# Substitutions in an antibody Fv against a DUF1491 family protein

The target is a DUF1491 family protein from Rhodobacterales: MNVRITTEFWISAYRKRLQLLEIPAFVVKKGDDTAGSILIKLNRLDGNAELFHRTLNENFDREWTLFSAASETEIDNTITQQLKFDADLWVLEVEDKNGRHLLDDKSLNA

The starting Fv, with heavy and light chains each numbered sequentially, is: VH: EVQLQQSGAELVKPGASVKLSCKASGYFFLFDAMHWVKQRPGRGLEWIGRIQLHNGKTKYNLKFKSKATLTVDKPSSTAYMQLSSLTSEDSAVYYCAREHNSDKRPFDYWGQGTTLTVSS VL: QAVVTQESALTTSPGETVTLTCRSSTGAITDKNIVNWVQEKPRHLFTGLIGGDNYRIPGVPARFSGSLIGNKAALTITGAQTEDEAIYFCALLTKKQIVFGGGTKLTVL

Co-folded model of the target and the binder:
Amino acid sequence: MNVRITTEFWISAYRKRLQLLEIPAFVVKKGDDTAGSILIKLNRLDGNAELFHRTLNENFDREWTLFSAASETEIDNTITQQLKFDADLWVLEVEDKNGRHLLDDKSLNA
Amino acid sequence: EVQLQQSGAELVKPGASVKLSCKASGYFFLFDAMHWVKQRPGRGLEWIGRIQLHNGKTKYNLKFKSKATLTVDKPSSTAYMQLSSLTSEDSAVYYCAREHNSDKRPFDYWGQGTTLTVSS
Amino acid sequence: QAVVTQESALTTSPGETVTLTCRSSTGAITDKNIVNWVQEKPRHLFTGLIGGDNYRIPGVPARFSGSLIGNKAALTITGAQTEDEAIYFCALLTKKQIVFGGGTKLTVL
């Protein structure tokens, strides 16, 4: 018996949470609906961005981890490199000057 | 195509140290973690530890915490494991194995293994 | 200290369905656990088959599936092929470490 949240369902729930706070979020690349990996680009709208990915923490639970904070151009280059090698990858862009990405909301990670 | 190329066989004396390497190609190395695994005949597989490649954070099996040191060289896309104070119990085949950026793909790709022989 | 136990050997025939199991000495394996399945073929050729949440790793044939059966994790090969003859390991991710089972040698005759 395999009851689990698909990647597509997680993406939908995440986007709805952002929408409720009027934070724009865009699917830049659609990946595998069931088990695709996810990159979240937070665009600060000042030429800088932050890139988040999900890793296993010290207890082997999923957590969102900041991979890099850099210029938007550098972040976009990193995304482009990963897309060459992972066709299952989802990429979302979240736009907020105040950095509200909501990835620290535990209800999204449960 | 994802490839993990490990360093060649090592023959070393007890008490020495050795540094094994695992060079990654065919993917964006830094999003992932790397695991190290020991295989001895009749003893199965033992997990040694894990290193998160972009930040160097490690977690070790307690059994190996004073034996193994995991590091990464980001420019060369190479993970390393140093084994210290070698004894005959360290003779084994050692593998690196990729954890691809989620709990859904731990151990998806493995290196070919490095044979270590500790002999007097 | 957890011990993960697998059948030491199983024999099947081409086209048959075979199920390998994986159990933990510390308790039931549930959907809260992360279990992986790995195949070892001759000359130390290891490949991942099944990841967390019974996810079949891309490129792995559809005849391989993971599941929970009672208190155990299971790997099922539906319609075994002669090339499936190999050693199969499960790995249980605990809060402290990763524990491998002893491996199951599958023979396909």
């Amino acid at each position: 018996m395999n009851v689990r949240i698909t990647t597509e369902f997680w993406i939908s729930a995440y986007r709805k949470r952002l929408q409720l706070l009027e934070i724009p979020a865009f699917v830049v690349k659609k990946g595998d609906d069931t088990a695709g990996s996810i990159l979240i680009k937070l665009n600060r709208l000042d030429g800088n961005a932050e890139l988040f990915h999900r890793t296993l923490n010290e207890n082997f639970d999923r957590e969102w981890t900041l991979f890099s904070a850099a210029s938007e151009t550098e972040i976009d280059n990193t995304i482009t490199q990963q897309l060459k090698f992972d066709a299952d990858l989802w990429v979302l862009e979240v736009e907020d000057k105040n950095g509200r990405h909501l990835l620290d909301d535990k209800s999204l990670n449960a | 195509e994802v490839q993990l190329q490990q360093s060649g066989a090592e023959l070393v004396k007890p008490g020495a140290s050795v540094k094994l390497s695992c060079k990654a190609s065919g993917y964006f190395f830094l999003f992932d973690a790397m695991h190290w695994v020991k295989q001895r005949p009749g003893r199965g597989l033992e997990w040694i530890g894990r290193i998160q490649l972009h930040n160097g954070k490690t977690k070790y099996n307690l059994k190996f915490k004073s034996k193994a040191t995991l590091t990464v060289d980001k420019p060369s896309s190479t993970a390393y494991m140093q084994l210290s104070s070698l004894t005959s119990e360290d003779s084994a085949v050692y593998y690196c194995a990729r954890e691809h950026n989620s709990d859904k793909r731990p151990f998806d790709y493995w290196g070919q293994g490095t044979t270590l022989t500790v002999s007097s | 200290q957890a011990v993960v136990t697998q059948e030491s050997a199983l024999t099947t025939s081409p086209g048959e369905t075979v199920t390998l199991t994986c159990r933990s000495s510390t308790g039931a394996i549930t959907d809260k656990n992360i279990v992986n399945w790995v195949q070892e073929k001759p000359r130390h050729l290891f490949t991942g088959l099944i990841g967390g949440d019974n996810y079949r790793i891309p490129g792995v044939p559809a005849r391989f599936s993971g599941s929970l059966i009672g208190n155990k994790a299971a790997l099922t090969i539906t319609g075994a092929q002669t090339e499936d003859e190999a050693i199969y390991f499960c790995a249980l991710l605990t809060k402290k470490q990763i524990v491998f089972g002893g491996g199951t040698k599958l023979t396909v005759l």

All structures and binding outcomes described here are computational predictions, and none comes from an assay.

## Light G52E

Light Gly52, in CDR-L2, has no consistent contact with the target. Replacing it with glutamate is predicted to be neutral, so the starting design remains the parent. The carboxylate forms salt bridges with target Arg4 and Arg62, which may only repay the cost of desolvating the charges.

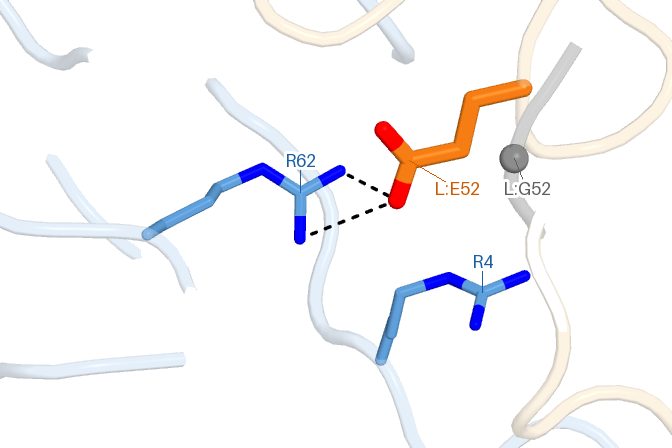
Light G52E with target Arg4 and Arg62, showing the old residue in gray, the new one in orange and the target's in blue. Here and below, any dashes link polar atoms that lie close in one sampled model; only those that persist from model to model count as bonds in the text.

## Light L93F

In CDR-L3, light Leu93 rests against target Phe60. Phenylalanine here is favored by the calculation and is carried forward. The ring touches both Phe60 and Leu56 of the target, suggesting that it covers this hydrophobic patch more fully. Light Ile34 also reaches target Leu56, and light Asp53 pairs with target Arg4.

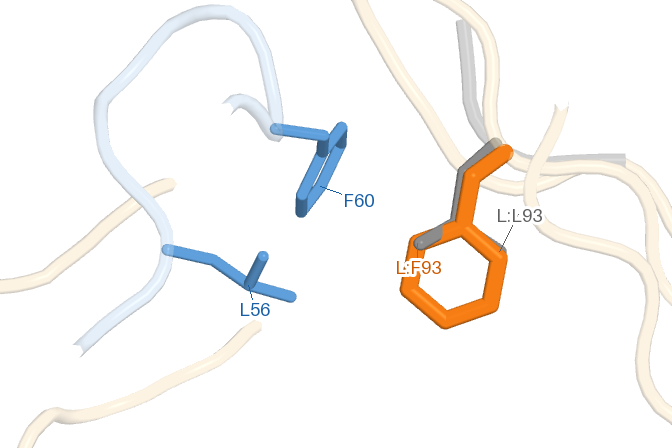
Light L93F beside target Leu56 and Phe60.

## Heavy N101S/D103S

Two CDR-H3 residues become serine: heavy Asn101, which grazes target Ser37, His53 and Arg54, and heavy Asp103, which forms a salt bridge with target Arg62. Predicted affinity is essentially unchanged, and the parent stays. Both serines make only marginal contact, and the bridge disappears. A new contact between heavy Ser102 and target Ser37 may partly compensate.

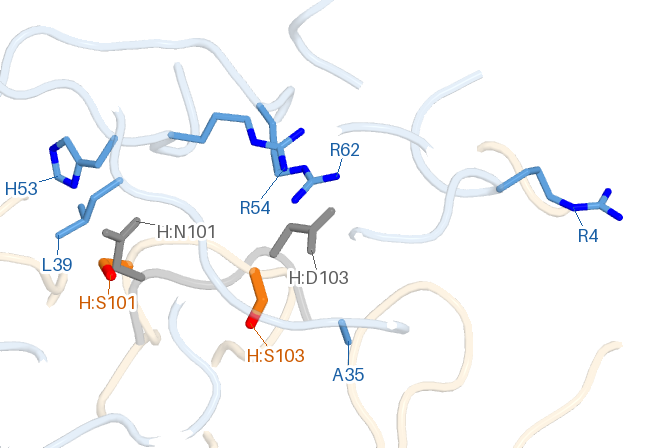
Heavy N101S/D103S among target residues including His53, Arg54 and Arg62.

## Heavy L30F/N101D

This candidate enlarges heavy Leu30, which lies against target Phe67 from CDR-H1, and makes the loosely engaged heavy Asn101 acidic. The pair is disfavored by the calculation and is dropped. Heavy Phe30 keeps the contact and adds target Gln82, while heavy Asp101 only brushes the surface. Neighboring heavy Phe31 loses target Leu51 and Thr78, so crowding is plausible, although the new charge could also be responsible.

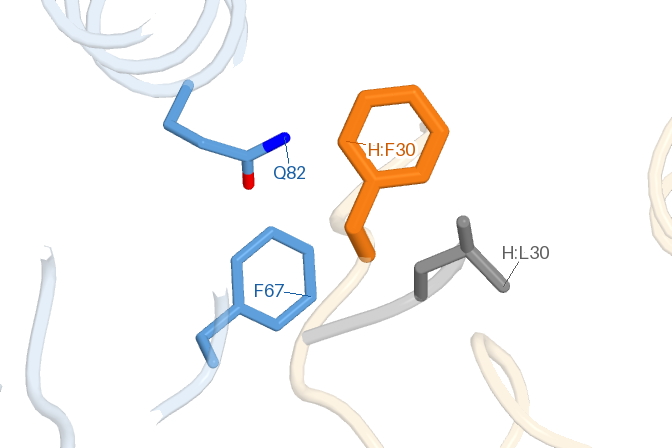
Heavy L30F with target Phe67 and Gln82.

## Heavy D103E

Heavy Asp103, the partner of target Arg62, is lengthened by one methylene group. The substitution is predicted to be neutral, leaving the parent in place. Glutamate bridges to both Arg54 and Arg62 of the target, but light Ile34 loses target Leu56, and the two changes may offset each other.

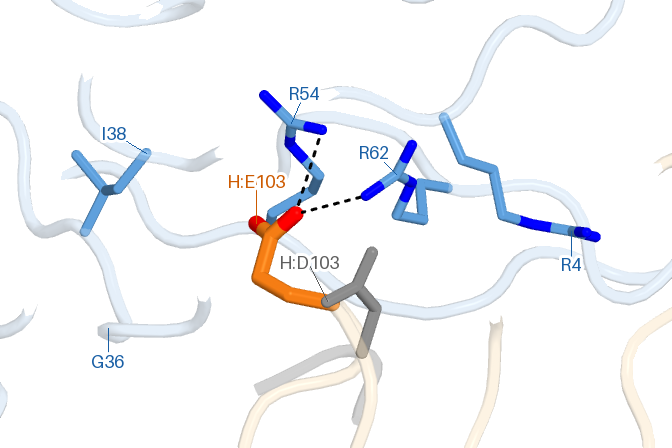
Heavy D103E and nearby target residues, including Arg54 and Arg62.

## Heavy F28V

The ring of heavy Phe28, in CDR-H1, lies along target Thr78, Gln81 and Gln82. With valine in its place, predicted affinity is about the same, and the parent is retained. Valine touches target Phe85 instead, which suggests that a smaller hydrophobic group can find alternative packing on this helical surface.

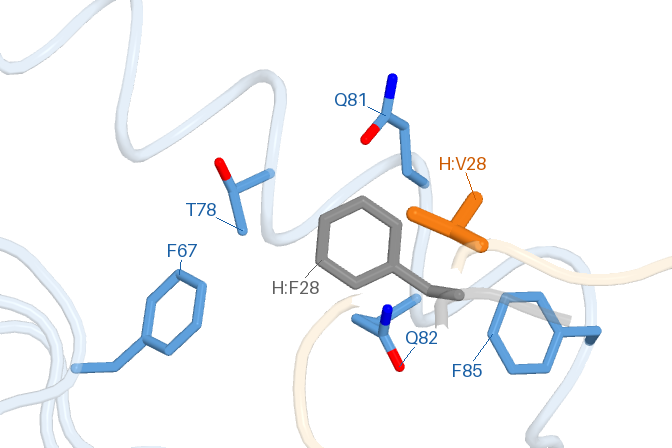
Heavy F28V with target Phe67, Thr78, Gln81, Gln82 and Phe85.

## Heavy R105P

Proline replaces heavy Arg105, a CDR-H3 residue that forms a salt bridge with target Asp86. Predicted affinity is higher, and this candidate becomes the parent. Proline sits against target Leu56, with which heavy Arg50 also gains packing and a hydrogen bond to the backbone. Enclosing this leucine, perhaps with a stiffer loop, appears to be worth more than the ion pair.

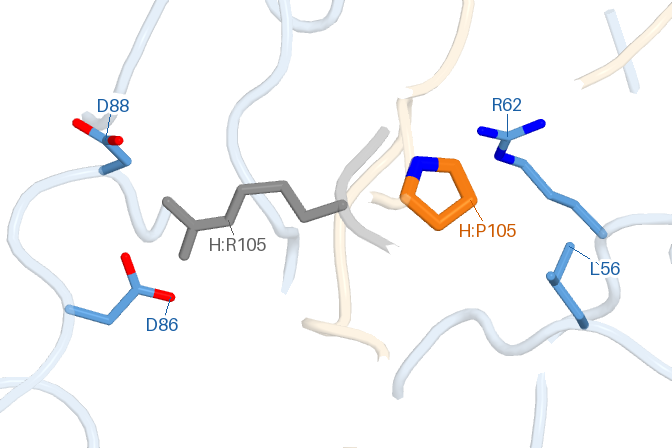
Heavy R105P with target Leu56, Arg62, Asp86 and Asp88.

## Heavy H54Q/P105R

Heavy His54, which contacts target His53 and Phe67 from CDR-H2, becomes glutamine, while heavy Pro105, on target Leu56, reverts to arginine. The combination is predicted to be deleterious and is not kept. Glutamine retains only target Phe67, and arginine trades the leucine for a salt bridge with target Asp88. Losing proline probably explains at least part of the decline, leaving the effect of glutamine uncertain.

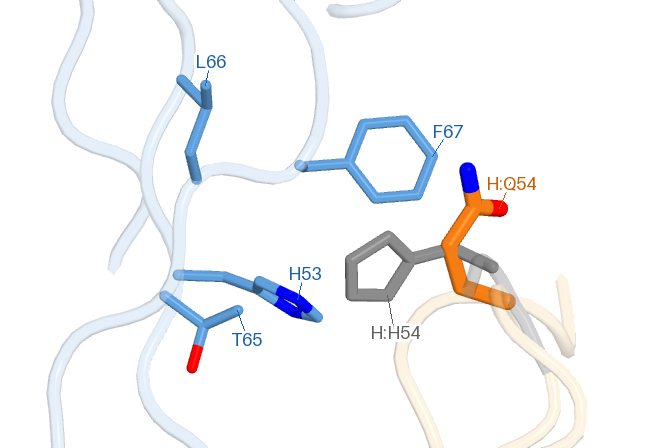
Heavy H54Q with target His53, Thr65, Leu66 and Phe67.

## Heavy D103E/light Q97G

In the current parent, heavy Asp103 touches target Ala35, pairs with target Arg54 and hydrogen-bonds through its backbone to target Arg62. Light Gln97 skims target Phe60. Changing them to glutamate and glycine, respectively, is favored by the calculation, and both substitutions are carried forward.

Heavy Glu103 bridges both arginines, contacts target Thr7, Ala35 and Ile38, and shares a main-chain hydrogen bond with that alanine. Light Gly97 remains peripheral. Since glutamate alone is neutral in the earlier parent, the gain may reflect a loop reshaped by heavy Pro105, the glycine, or both.

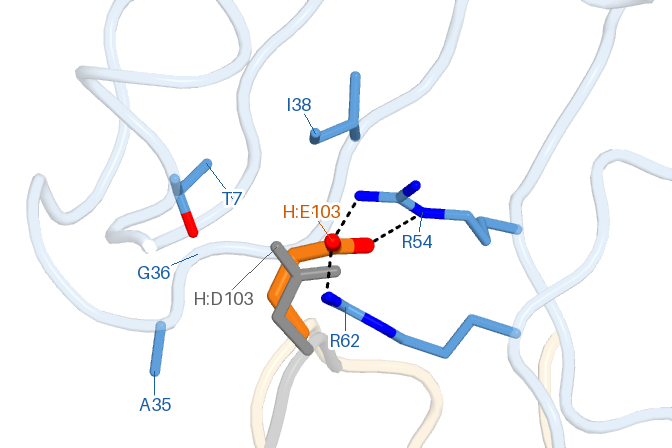
Heavy D103E among target residues including Thr7, Ala35, Ile38, Arg54 and Arg62.

## Heavy L30I/light G97I

Isoleucine replaces both heavy Leu30, on target Phe67, and light Gly97, at the fringe of target Phe60. Predicted affinity is lower, so the parent stands. Each isoleucine keeps its predecessor's contact, but heavy Arg50 no longer lies against target Leu56 and Phe60. A β-branched residue may distort a loop, though the effect cannot be assigned to either site.

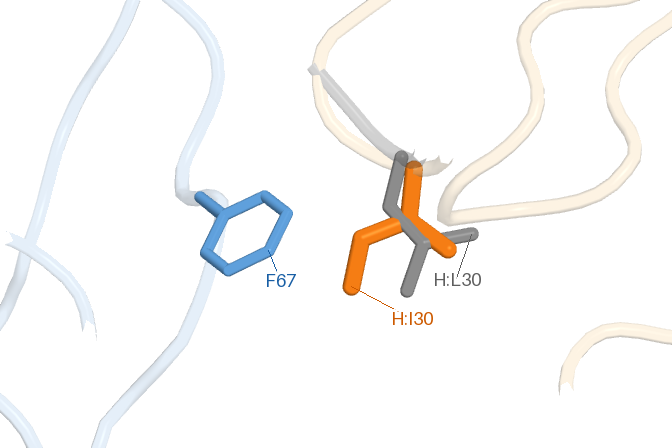
Heavy L30I beside target Phe67.

## Heavy P106N

Heavy Pro106, in CDR-H3, makes no lasting contact with the target. Asparagine is predicted to be beneficial and joins the parent. It makes no lasting contact either, so it probably acts by letting the loop rearrange. Heavy Ser102 gains a hydrogen bond to the backbone of target Arg54 and packing against target Thr55. Heavy Asn101 exchanges its hydrogen bonds with target Ser37 and His53 for one to the backbone of target Ala35.

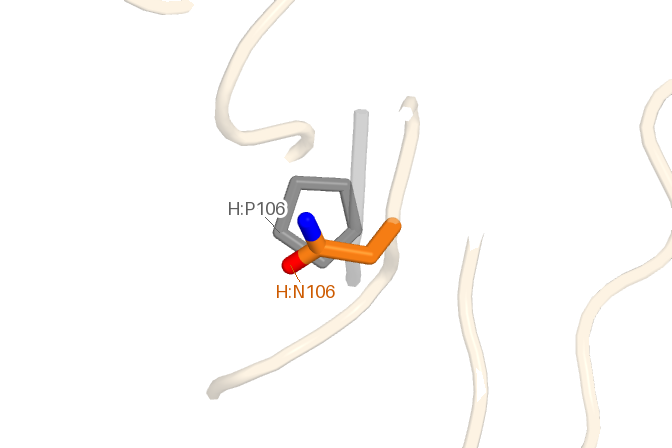
Heavy P106N, with no target residue near enough to be drawn.

## Heavy N101Y

Heavy Asn101, now bonded to the backbone of target Ala35, is changed to tyrosine. The calculation disfavors this candidate, and asparagine stays. Tyrosine contacts Ser37, Gln82 and Leu89 of the target and hydrogen-bonds to its Gln82 and Asp86. However, heavy Ser102 loses its bond to target Arg54 and its packing against target Thr55 and Leu56, which apparently matter more.

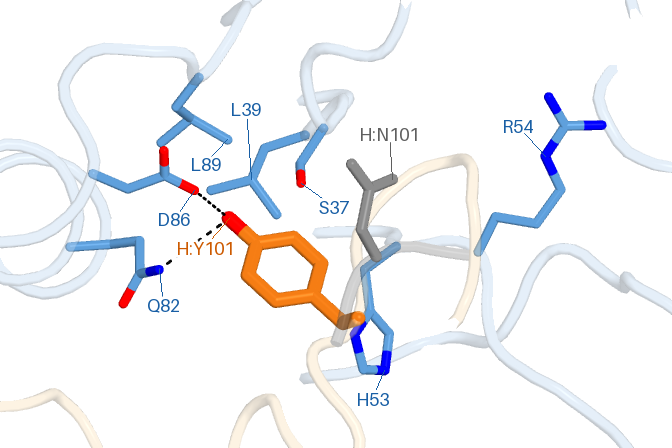
Heavy N101Y among target residues including Ser37, Gln82, Asp86 and Leu89.

## Heavy R50K/P105D

Heavy Arg50 hydrogen-bonds to the backbone of target Leu56 and lies against that residue and target Phe60, while heavy Pro105 touches target Met1 and Leu56. With lysine and aspartate in their respective places, predicted affinity is far lower, and neither is kept. Lysine retains only target Phe60, and aspartate only target Leu56. The lost hydrogen bond and a carboxylate beside a hydrophobic side chain are both likely costs, but this candidate cannot separate them.

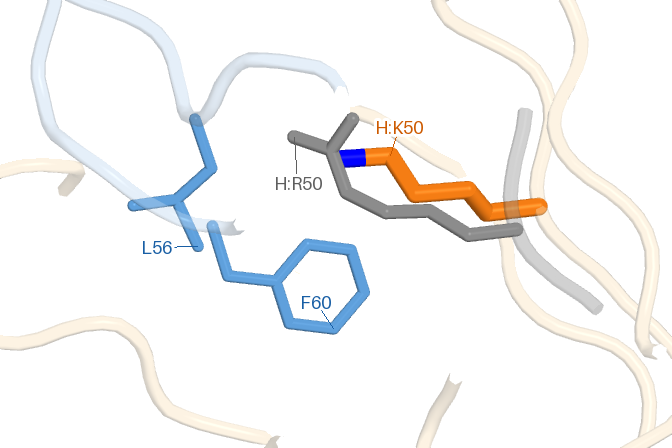
Heavy R50K with target Leu56 and Phe60.

## Heavy L30I/S102D

Heavy Leu30, on target Phe67, becomes isoleucine, and heavy Ser102 becomes aspartate. The serine lies along target Arg54, Thr55 and Leu56, bonding to the backbone of the first. The pair is predicted to be strongly deleterious and is discarded. Isoleucine adds target Gln82, whereas aspartate loses that hydrogen bond and the leucine contact. A carboxylate cannot donate a hydrogen bond as a hydroxyl does, which may explain the decline, but heavy Ile30 appears in two disfavored candidates and could contribute.

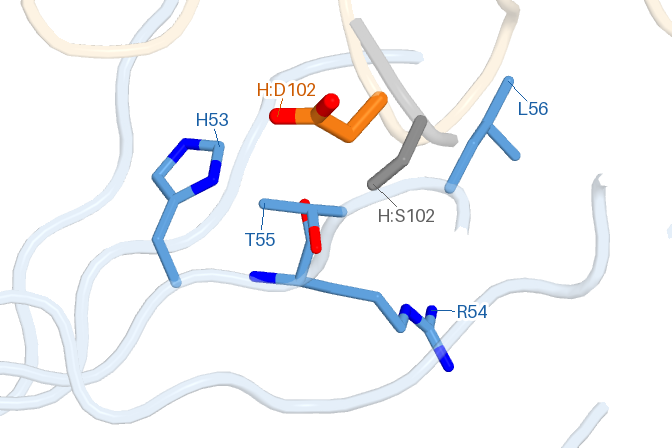
Heavy S102D with target His53, Arg54, Thr55 and Leu56.

## Light D53T

Light Asp53, in CDR-L2, touches target Val3 and forms a salt bridge with target Arg4. Threonine lowers predicted affinity, so the parent is unchanged. The uncharged residue has no stable target contact, and heavy Ser102, Glu103 and Lys104 each lose a hydrogen bond. The aspartate may therefore help hold the target's N-terminal segment in a position that also suits CDR-H3.

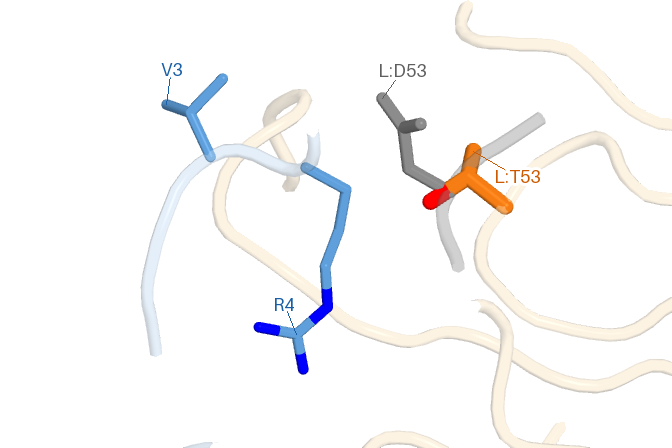
Light D53T with target Val3 and Arg4.

## Heavy D103E/R105P/P106N with light L93F/Q97G

The best design overall, with predicted affinity far higher than that of the starting Fv, is: VH: EVQLQQSGAELVKPGASVKLSCKASGYFFLFDAMHWVKQRPGRGLEWIGRIQLHNGKTKYNLKFKSKATLTVDKPSSTAYMQLSSLTSEDSAVYYCAREHNSEKPNFDYWGQGTTLTVSS VL: QAVVTQESALTTSPGETVTLTCRSSTGAITDKNIVNWVQEKPRHLFTGLIGGDNYRIPGVPARFSGSLIGNKAALTITGAQTEDEAIYFCALFTKKGIVFGGGTKLTVL

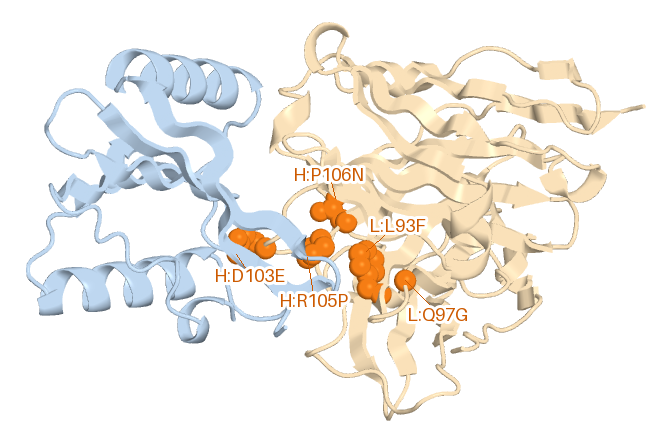
The final complex, with the target in pale blue, the binder in pale orange and the side chains that differ from the start as orange spheres.

The predictions favor a binder that encloses target Leu56 and Phe60, using an aromatic ring at light 93, proline at heavy 105 and a backbone-binding arginine at heavy 50. Heavy Phe28, Leu30, Phe31 and His54 cover a second patch around target Phe67, where valine is tolerated at heavy 28.

Among polar contacts, they favor aspartate at light 53 facing target Arg4, and a small hydrogen-bond donor at heavy 102 against the target strand, apparently helped by asparagine at heavy 106. Glutamate at heavy 103, facing target Arg54 and Arg62, is favored together with glycine at light 97.

The calculations argue against tyrosine at heavy 101 and against removing the charge at light 53. Less certainly, because the substitutions come in pairs, they disfavor acids at heavy 102 and 105, lysine at heavy 50, and isoleucine or phenylalanine at heavy 30. Extra salt bridges alone bring no predicted gain, whereas close packing and backbone hydrogen bonds from target Arg54 to Leu56 repeatedly accompany higher predicted affinity.